Shaping a minibinder against an ASCH domain-containing protein from Devosia

The surface our binder covered on this Devosia ASCH domain-containing protein ran from the first few residues of the chain, across neighboring strands and loops, to a helix rich in lysine and arginine. The binder had 68 residues and met that surface with three helices and a trailing loop. Every structure and binding outcome here was computed, and none was measured.

The target sequence: MLFRTKDLEAIFGGQCTLAFRRWKKPTVKPGGTVRTALGMVGIDSVEAIEPGEVTEDEARAAGYKDRAGVIAMFEAQQGTCYRIRLHPAGPDPREALREAEPDALELETLAVRLLKLDKAAPAPWTKQALQLIADHPGIVSTTLAESAGIERAEFKLNIRKLKALGLTISLEVGYRLSPRGEALLATL

The starting binder: SFAFTDAEKEALIQTLEQMNFYEAVATAEGMLKAMERKGLDKSPGYRFVDDFQNQVINNPEFFGLDLQ

This is the structural model for those sequences.
């Protein structure tokens, strides 16, 4: 489930509590979360509905001017109409992880996890990626991927794996190492 | 500078969020590469597609659950 920036601002501002979608299959589940630029969005429910069930208040709570806008969107799509209830679910938990100073056991655990990532790939890449980000903070992913000798989309996927360990921070442009990532790189 | 209309943005959202993970990443990458070839890599339209590709990349579990 993807969100425009204006929708995220409305969700996190408390003005938007609903979304309407027409999908061939649900793309999210109740109890699921979506990682966004503003934090986590929690999914409360995904309810199959008929278009006639949409109220004017619900349309506005979903960021539409009126229910006619929701109906027009439904008519432009194929599949089942869904009403999704959602809420802001606090900050991305990986943000707290990034700031924590790792102890020696945690550093050893992280080094083992990098080794596993490297073994799962055609060649080792984790130390190179961390070093590239350390040397080039705020540099666009296209340039970093070129330096790494891989496709841009592949580089982004690789950095997502390091981000999940709390090692990198995504900037408006490019990346930087977190304090955790800096500490780990210094031991490699 | 190039920008998508609101209707084009909504259509792109609906298209990408129903693809499987690999398709969504590759489709967005193809659009980004096409805009780069036209010198549009600093445009609002480029940033919009890049932000969506990042949303896909940051949520592989949802795309994997829906896109099997």
């Amino acid at each position: 489930m993807l969100f425009r920036t204006k929708d995220l601002e409305a969700i996190f501002g408390g003005q938007c509590t609903l979304a309407f979608r027409r999908w061939k299959k649900p793309t999210v589940k109740p109890g699921g979360t979506v990682r966004t630029a503003l934090g986590m969005v929690g999914i409360d429910s995904v309810e199959a509905i008929e278009p006639g069930e949409v109220t004017e208040d619900e349309a506005r709570a979903a960021g539409y001017k009126d229910r006619a806008g929701v109906i027009a969107m439904f008519e432009a799509q194929q599949g089942t109409c869904y009403r999704i209830r959602l809420h802001p679910a606090g900050p991305d938990p990986r943000e707290a992880l990034r700031e924590a100073e790792p102890d020696a056991l945690e550093l050893e655990t992280l080094a083992v996890r990098l080794l596993k990532l490297d073994k799962a790939a055609p060649a080792p890449w984790t130390k190179q990626a961390l070093q590239l980000i350390a040397d080039h903070p705020g540099i666009v992913s296209t340039t970093l991927a070129e330096s790494a000798g891989i496709e841009r989309a592949e580089f982004k996927l690789n950095i997502r794996k390091l981000k999940a360990l709390g090692l990198t921070i995504s900037l408006e442009v490019g990346y930087r190492l977190s304090p955790r990532g800096e500490a780990l790189l210094a031991t490699l | 500078s190039f920008a998508f209309t609101d209707a084009e943005k909504e259509a792109l959202i609906q298209t990408l969020e129903q693809m499987n993970f690999y398709e969504a990443v590759a489709t967005a990458e193809g659009m980004l590469k096409a805009m780069e070839r036209k010198g549009l890599d600093k445009s609002p339209g480029y940033r919009f597609v890049d932000d969506f590709q990042n949303q896909v990349i940051n949520n592989p579990e949802f795309f994997g659950l829906d896109l099997q």

At each step a script made replacements in the template, meaning the best binder so far.

We began with Q53→W/D66→S. Q53, in the binder's third helix, hydrogen-bonded to target K156, while D66 in the loop had no lasting partner. So here was the deal: predicted binding was about the same, and the template stayed. W53 lay against target R160 and K161, but the binder shifted and lost salt bridges to target R152 and K156. Gains and losses may have cancelled.

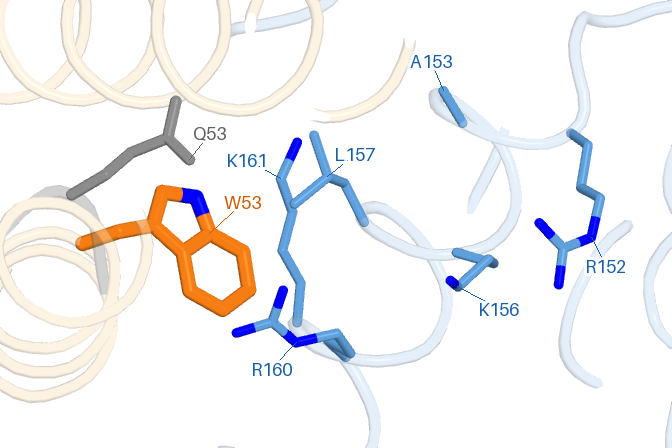
Q53→W near target K156, R160 and K161, with the old side chain gray, the new one orange and target residues blue. Each close-up shows one of several predicted models, with close polar atoms joined by dashes; the description keeps to bonds found in a majority of the models.

Next came D6→K/N58→E. D6, in the first helix, grazed target R4, and N58, ending the third, grazed target R35, R94, R160 and K163. The short version: far better predicted binding, and a new template. E58 formed salt bridges with target R94 and K163, and its backbone hydrogen-bonded to R35 and R160. K6 sat near the like charge of target R4. An acid entering a basic cluster seemed the likelier explanation, although the two replacements were not separated.

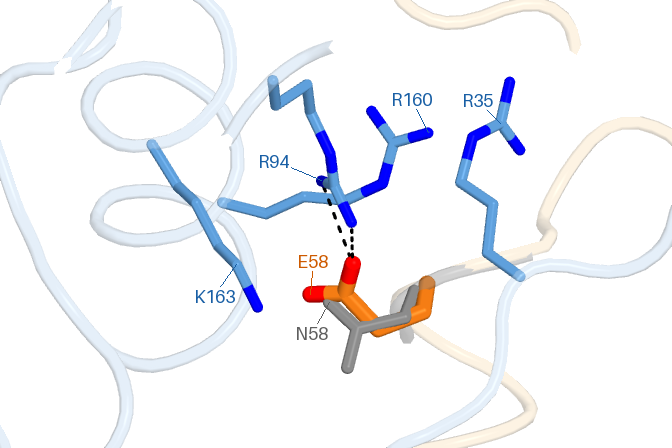
N58→E among target R35, R94, R160 and K163.

Step three was E36→M/F52→Y. E36, in the second helix, had a salt bridge to target R152, and F52, in the third, rested on target L2, F3 and R4. Modelled binding afterward was far weaker, and we kept the template. Y52 added hydrogen bonds to the target backbone, while M36 merely brushed target T142. The lost salt bridge or the bulkier ring may have outweighed those bonds.

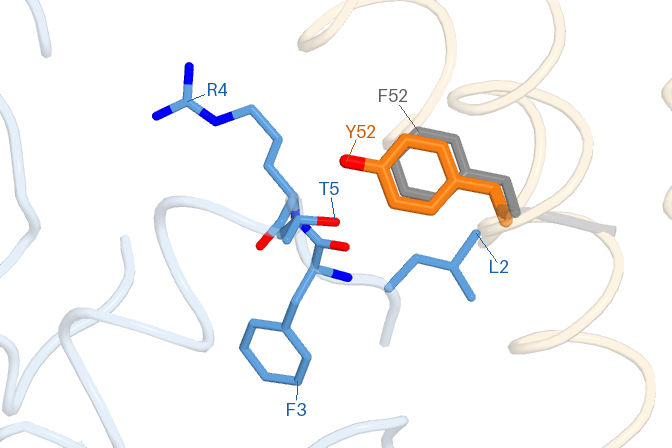
F52→Y beside target L2, F3, R4 and T5.

K6→L then replaced the lysine lying near target R4. The predicted effect was neutral, so K6 stayed. L6 hardly reached that arginine, which suggested that the earlier gain had not depended on a positive charge here.

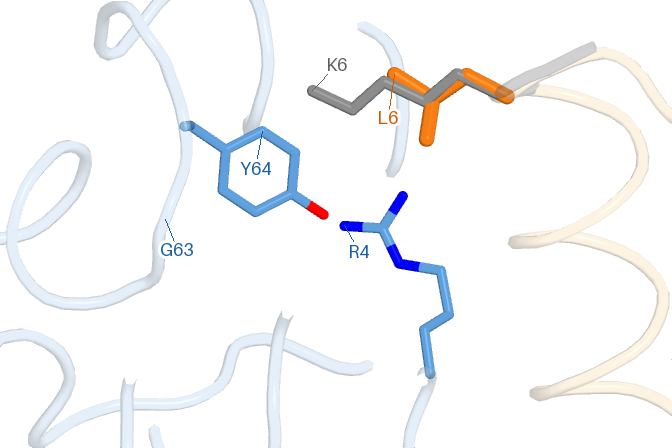
K6→L near target R4, G63 and Y64.

In L32→D/E58→W, the second-helix leucine had leaned on target R152, and the glutamate had bridged target R94 and K163. This mutant's computed binding was greatly diminished, and it was set aside. It could not be placed reliably on the target, so its contacts were unknown. Losing the acid's salt bridges was one plausible cause.

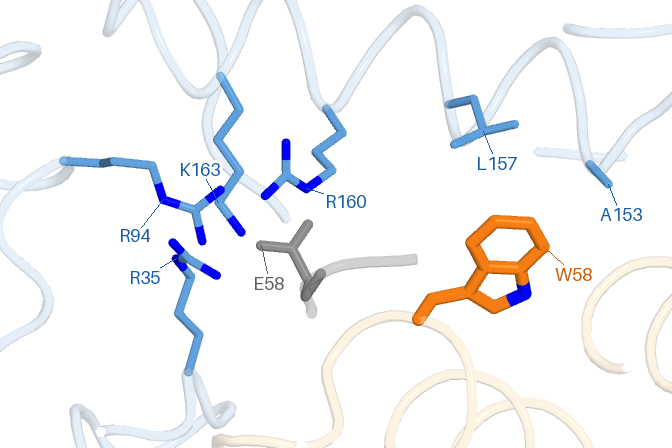
E58→W, laid onto the earlier design's pose, with target R35, R94, R160 and K163.

Step six, L32→M/F62→D, changed that same leucine and a loop phenylalanine lying against target V28, T33 and V34. The binding call was a predicted gain, and this became the template. M32 still leaned on target R152, while D62 only skimmed target M1, T27 and V34. These contacts did not explain the gain, and neither replacement could take sole credit.

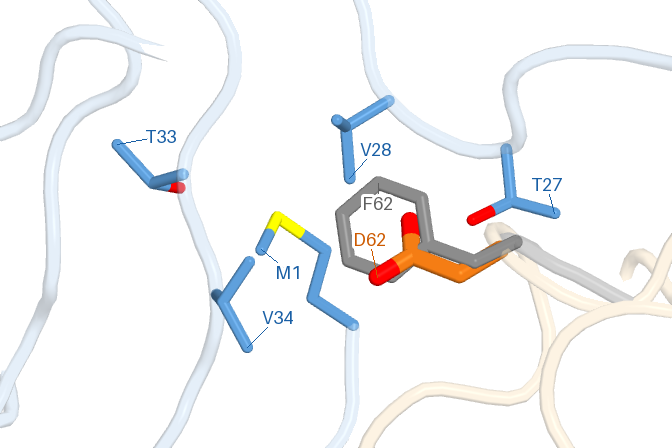
F62→D near target M1, T27, V28, T33 and V34.

Then came Q18→L/Q55→F. Binder Q18 touched target W23 and hydrogen-bonded to the backbone of K24; binder Q55 did likewise with target L2 and the backbone of F3. Here the deal was far worse predicted binding, so neither was kept. L18 rested on target K24, and F55 on M1, L2 and V34. Neither side chain could supply the old hydrogen bonds, which probably mattered more than the added greasy surface.

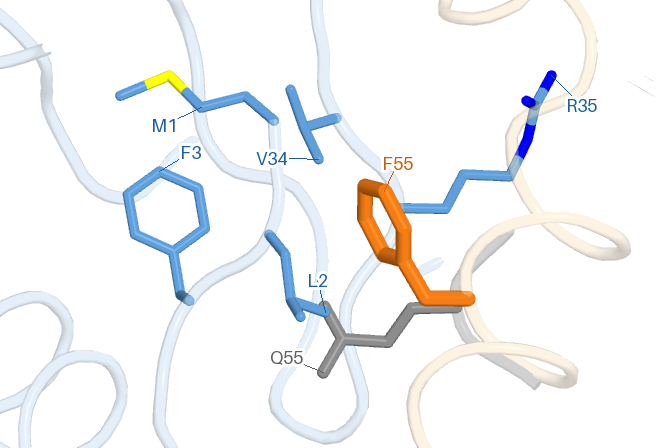
Q55→F beside target M1, L2, F3 and V34.

K33→Y/F63→M replaced a second-helix lysine paired with target E151 and a loop phenylalanine touching target L2. In short, binding was expected to be worse, and the template stood. Y33 only brushed target R152, and M63 found no stable partner. Either the missing charge pair or the missing nonpolar contact could have been responsible.

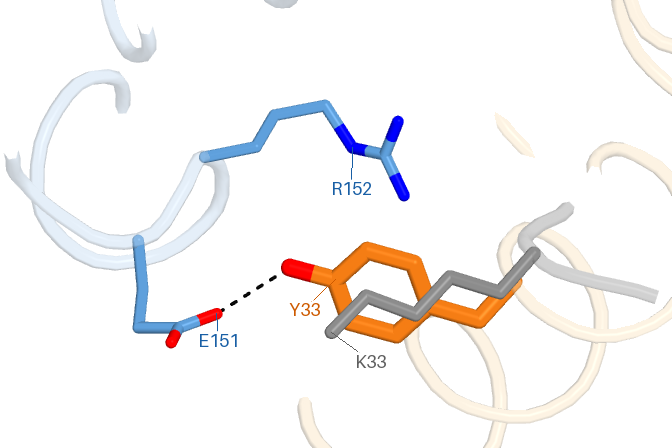
K33→Y near target E151 and R152.

Step nine was E17→K. This first-helix glutamate nestled against target M1, L2, R21 and W23, forming a salt bridge with R21 and hydrogen bonds to W23 and the L2 backbone. Predicted binding after the replacement was far weaker, so E17 stayed. No dependable arrangement emerged. A lysine side chain could not accept those hydrogen bonds and would presumably repel the arginine.

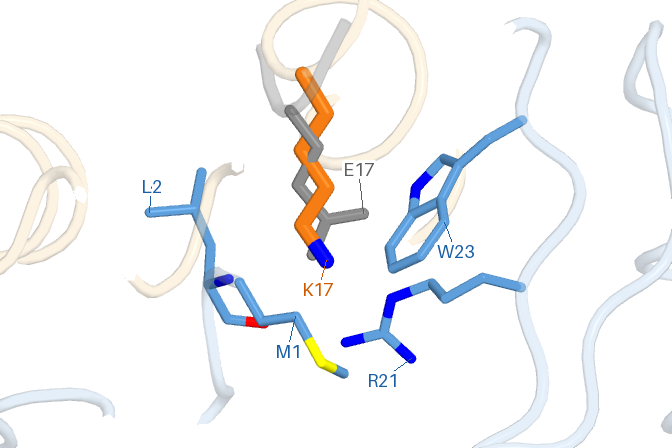
E17→K, laid onto the earlier design's pose, with target M1, L2, R21 and W23.

Q18→V/E58→Y changed the glutamate beside target W23 and K24 and the acid between target R94 and K163. The computed effect was strongly detrimental, and the pair was dropped. The binder's placement was again uncertain. Valine offered no side-chain hydrogen bond and tyrosine no negative charge, so both could have contributed.

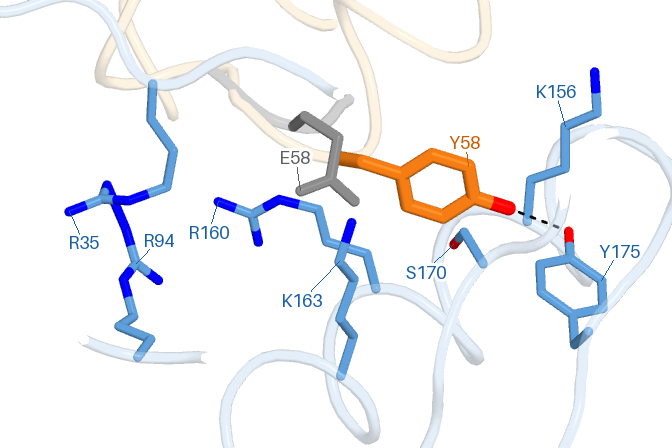
E58→Y with target R35, R94, R160 and K163.

Q18→Y/V56→M altered that glutamine again, along with a third-helix valine resting on target L2. For this mutant, modelled binding was sharply diminished, leaving the template unchanged. Y18 touched target W23, K24 and Q78 but lacked the backbone hydrogen bond, and M56 still met target L2. Binder E10 and Q14 also lost hydrogen bonds, so the larger side chains may have unsettled the first helix.

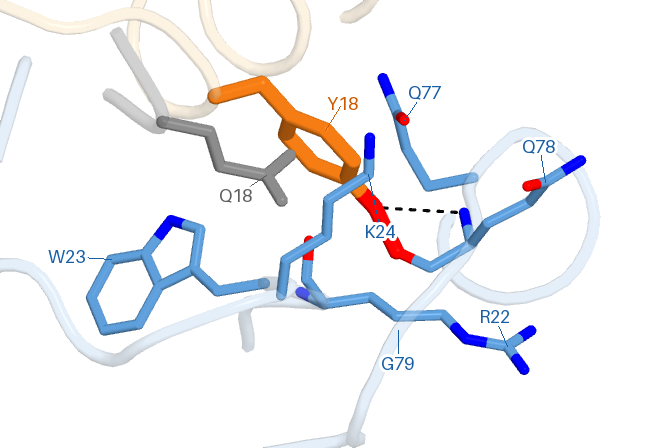
Q18→Y beside target W23, K24 and Q78.

Step twelve, Q14→N/E58→D, shortened two side chains. Binder Q14 lay against target R21 and Q77 and hydrogen-bonded to the R22 backbone, while E58 occupied the basic cluster. The call was essentially no predicted change, and the template remained. N14 kept the hydrogen bond, and D58 kept the salt bridges despite sitting near acidic target D92. Chemistry apparently counted for more than length here.

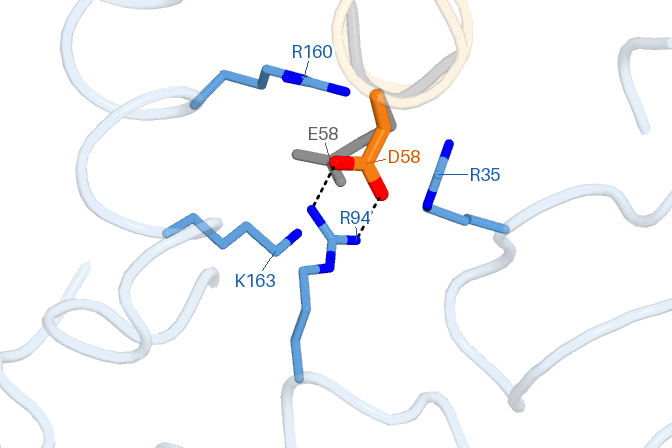
E58→D among target R35, R94, R160 and K163.

F63→L exchanged the loop ring that touched target L2. The deal with this variant was worse predicted binding, so F63 stayed. Like methionine before it, leucine made no persistent contact, suggesting that the ring's shape was needed to reach the target.

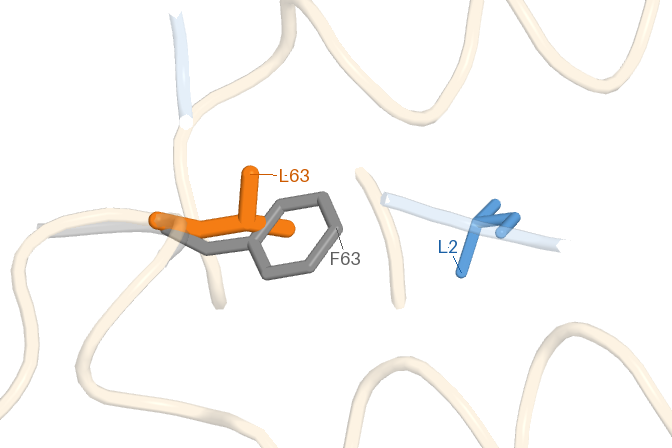
F63→L near target L2.

F52→L made the same exchange in the third helix, where the ring lay on target L2, F3 and R4. The short version: better predicted binding, and L52 entered the template. It touched only target L2, while binder I13 gained contact with target F3, and binder E17 with target T27. A smaller side chain may have let the first helix settle differently, an idea consistent with the poor showing of the Y52 variant.

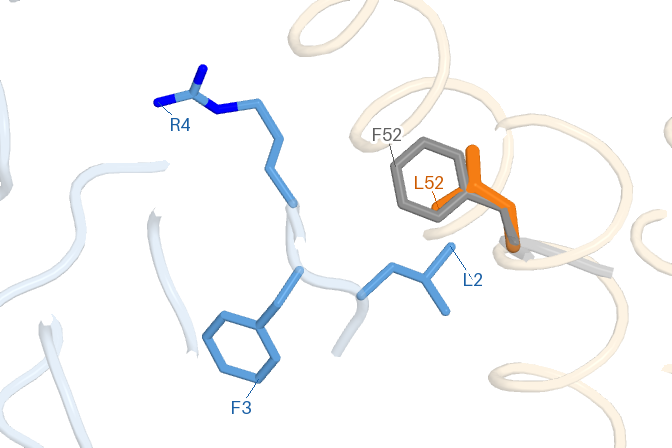
F52→L beside target L2, F3 and R4.

Next was E17→K/Y46→I, changing the acid paired with target R21 and a third-helix tyrosine hydrogen-bonded to target R152. Computed binding afterward was far weaker, and neither replacement was retained. The binder shifted, and neither new residue held on to the target. Given step nine, the charge reversal could have sufficed, leaving the cost of I46 unclear.

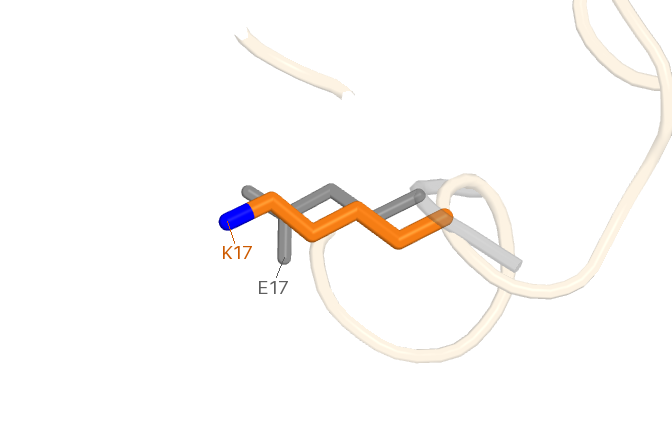
E17→K, with the old binder laid onto the new pose and no target residue close enough to draw.

In E29→K/E58→P, the second-helix E29 had paired with target R152 while lying near target E151, and E58 had bridged target R94 and K163. The predicted effect was severely detrimental, so the template held. No trustworthy complex emerged. Removing two acids from a positive surface's reach was a likely cause, and proline may also have distorted the binder's backbone.

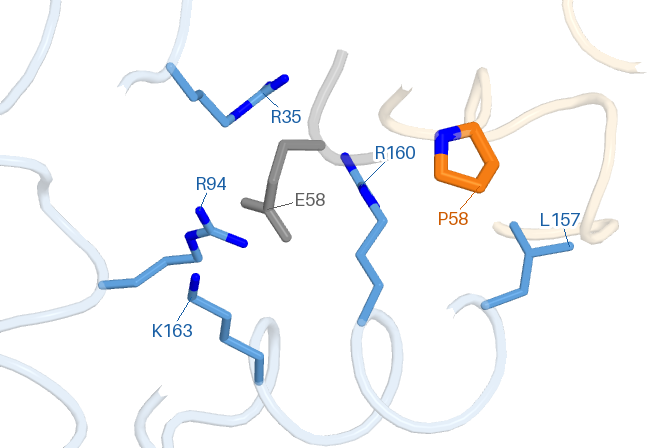
E58→P, laid onto the earlier design's pose, with target R35, R94, R160 and K163.

Q18→Y/V56→Q followed. Binder Q18 touched target W23 and now hydrogen-bonded to the backbones of K24 and K25, while V56 sat on target L2. The mutant's predicted binding was greatly diminished, and it was not carried forward. Y18 touched target K24 without those bonds, and Q56 put a polar group beside target L2. The missing hydrogen bonds again offered a plausible explanation, though not the only one.

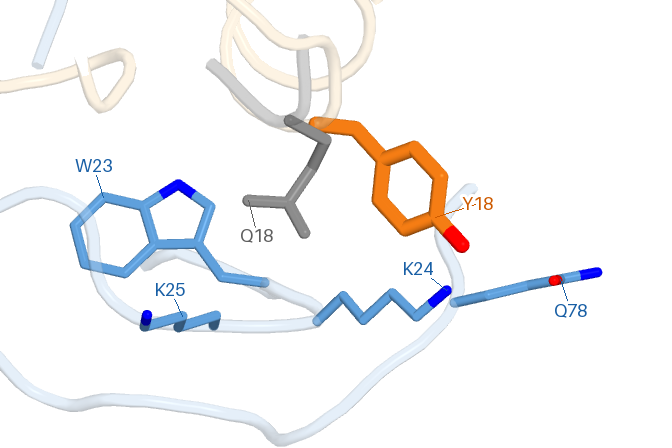
Q18→Y near target W23, K24, K25 and Q78.

E10→V replaced a first-helix glutamate that hydrogen-bonded to target Y64 and lay against Y64 and M73. The computed call was about no change, and E10 stayed. V10 scarcely reached either residue, so those contacts probably contributed little overall.

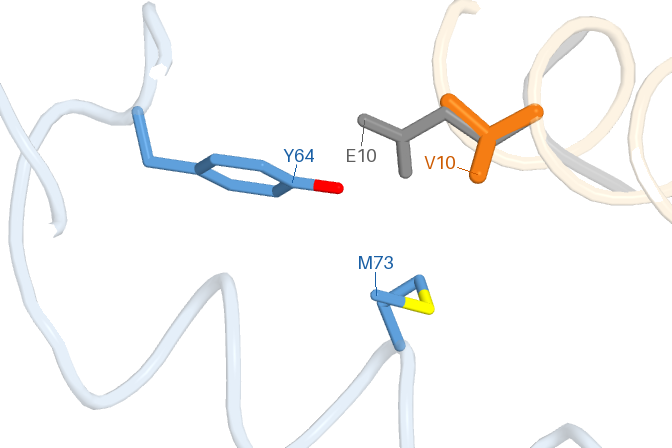
E10→V near target Y64 and M73.

The best design was therefore the template from step fourteen, carrying D6→K/L32→M/F52→L/N58→E/F62→D. It was predicted to bind far better than the start, with a confidently modelled interface.

Its sequence: SFAFTKAEKEALIQTLEQMNFYEAVATAEGMMKAMERKGLDKSPGYRFVDDLQNQVIENPEDFGLDLQ

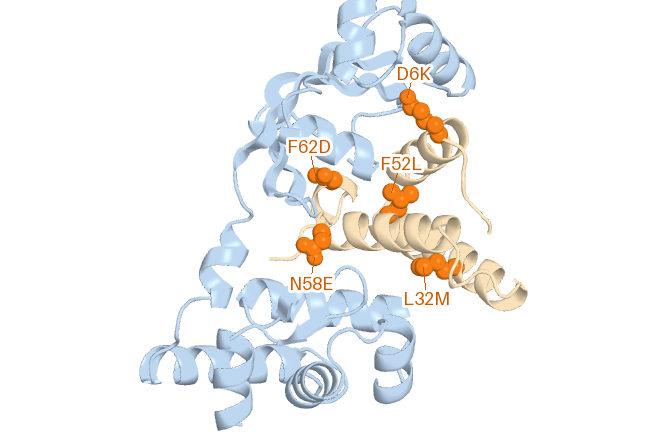
The whole final complex, with the target pale blue, the binder pale orange and side chains that differ from the start as orange spheres.

So what did this target want? The predictions favored an acid at binder position 17, facing target R21 and W23, and another at 58, facing target R94 and K163, where glutamate or aspartate served. They favored glutamines at binder positions 18 and 55, hydrogen-bonding to the target backbone, although both were changed only alongside other residues. Around target L2 they favored fitted nonpolar side chains: leucine at binder position 52, phenylalanine at 63 and, less certainly, valine at 56. Paired replacements also argued for keeping binder E29, K33 and E36 opposite target E151 and R152.

Binder positions 6, 10 and 14 tolerated the changes tried, and position 62 did not need its ring. What the predictions disfavored was reversing the charge at 17, putting an aromatic residue or proline at 58, and trading the glutamines' hydrogen bonds for hydrophobic bulk.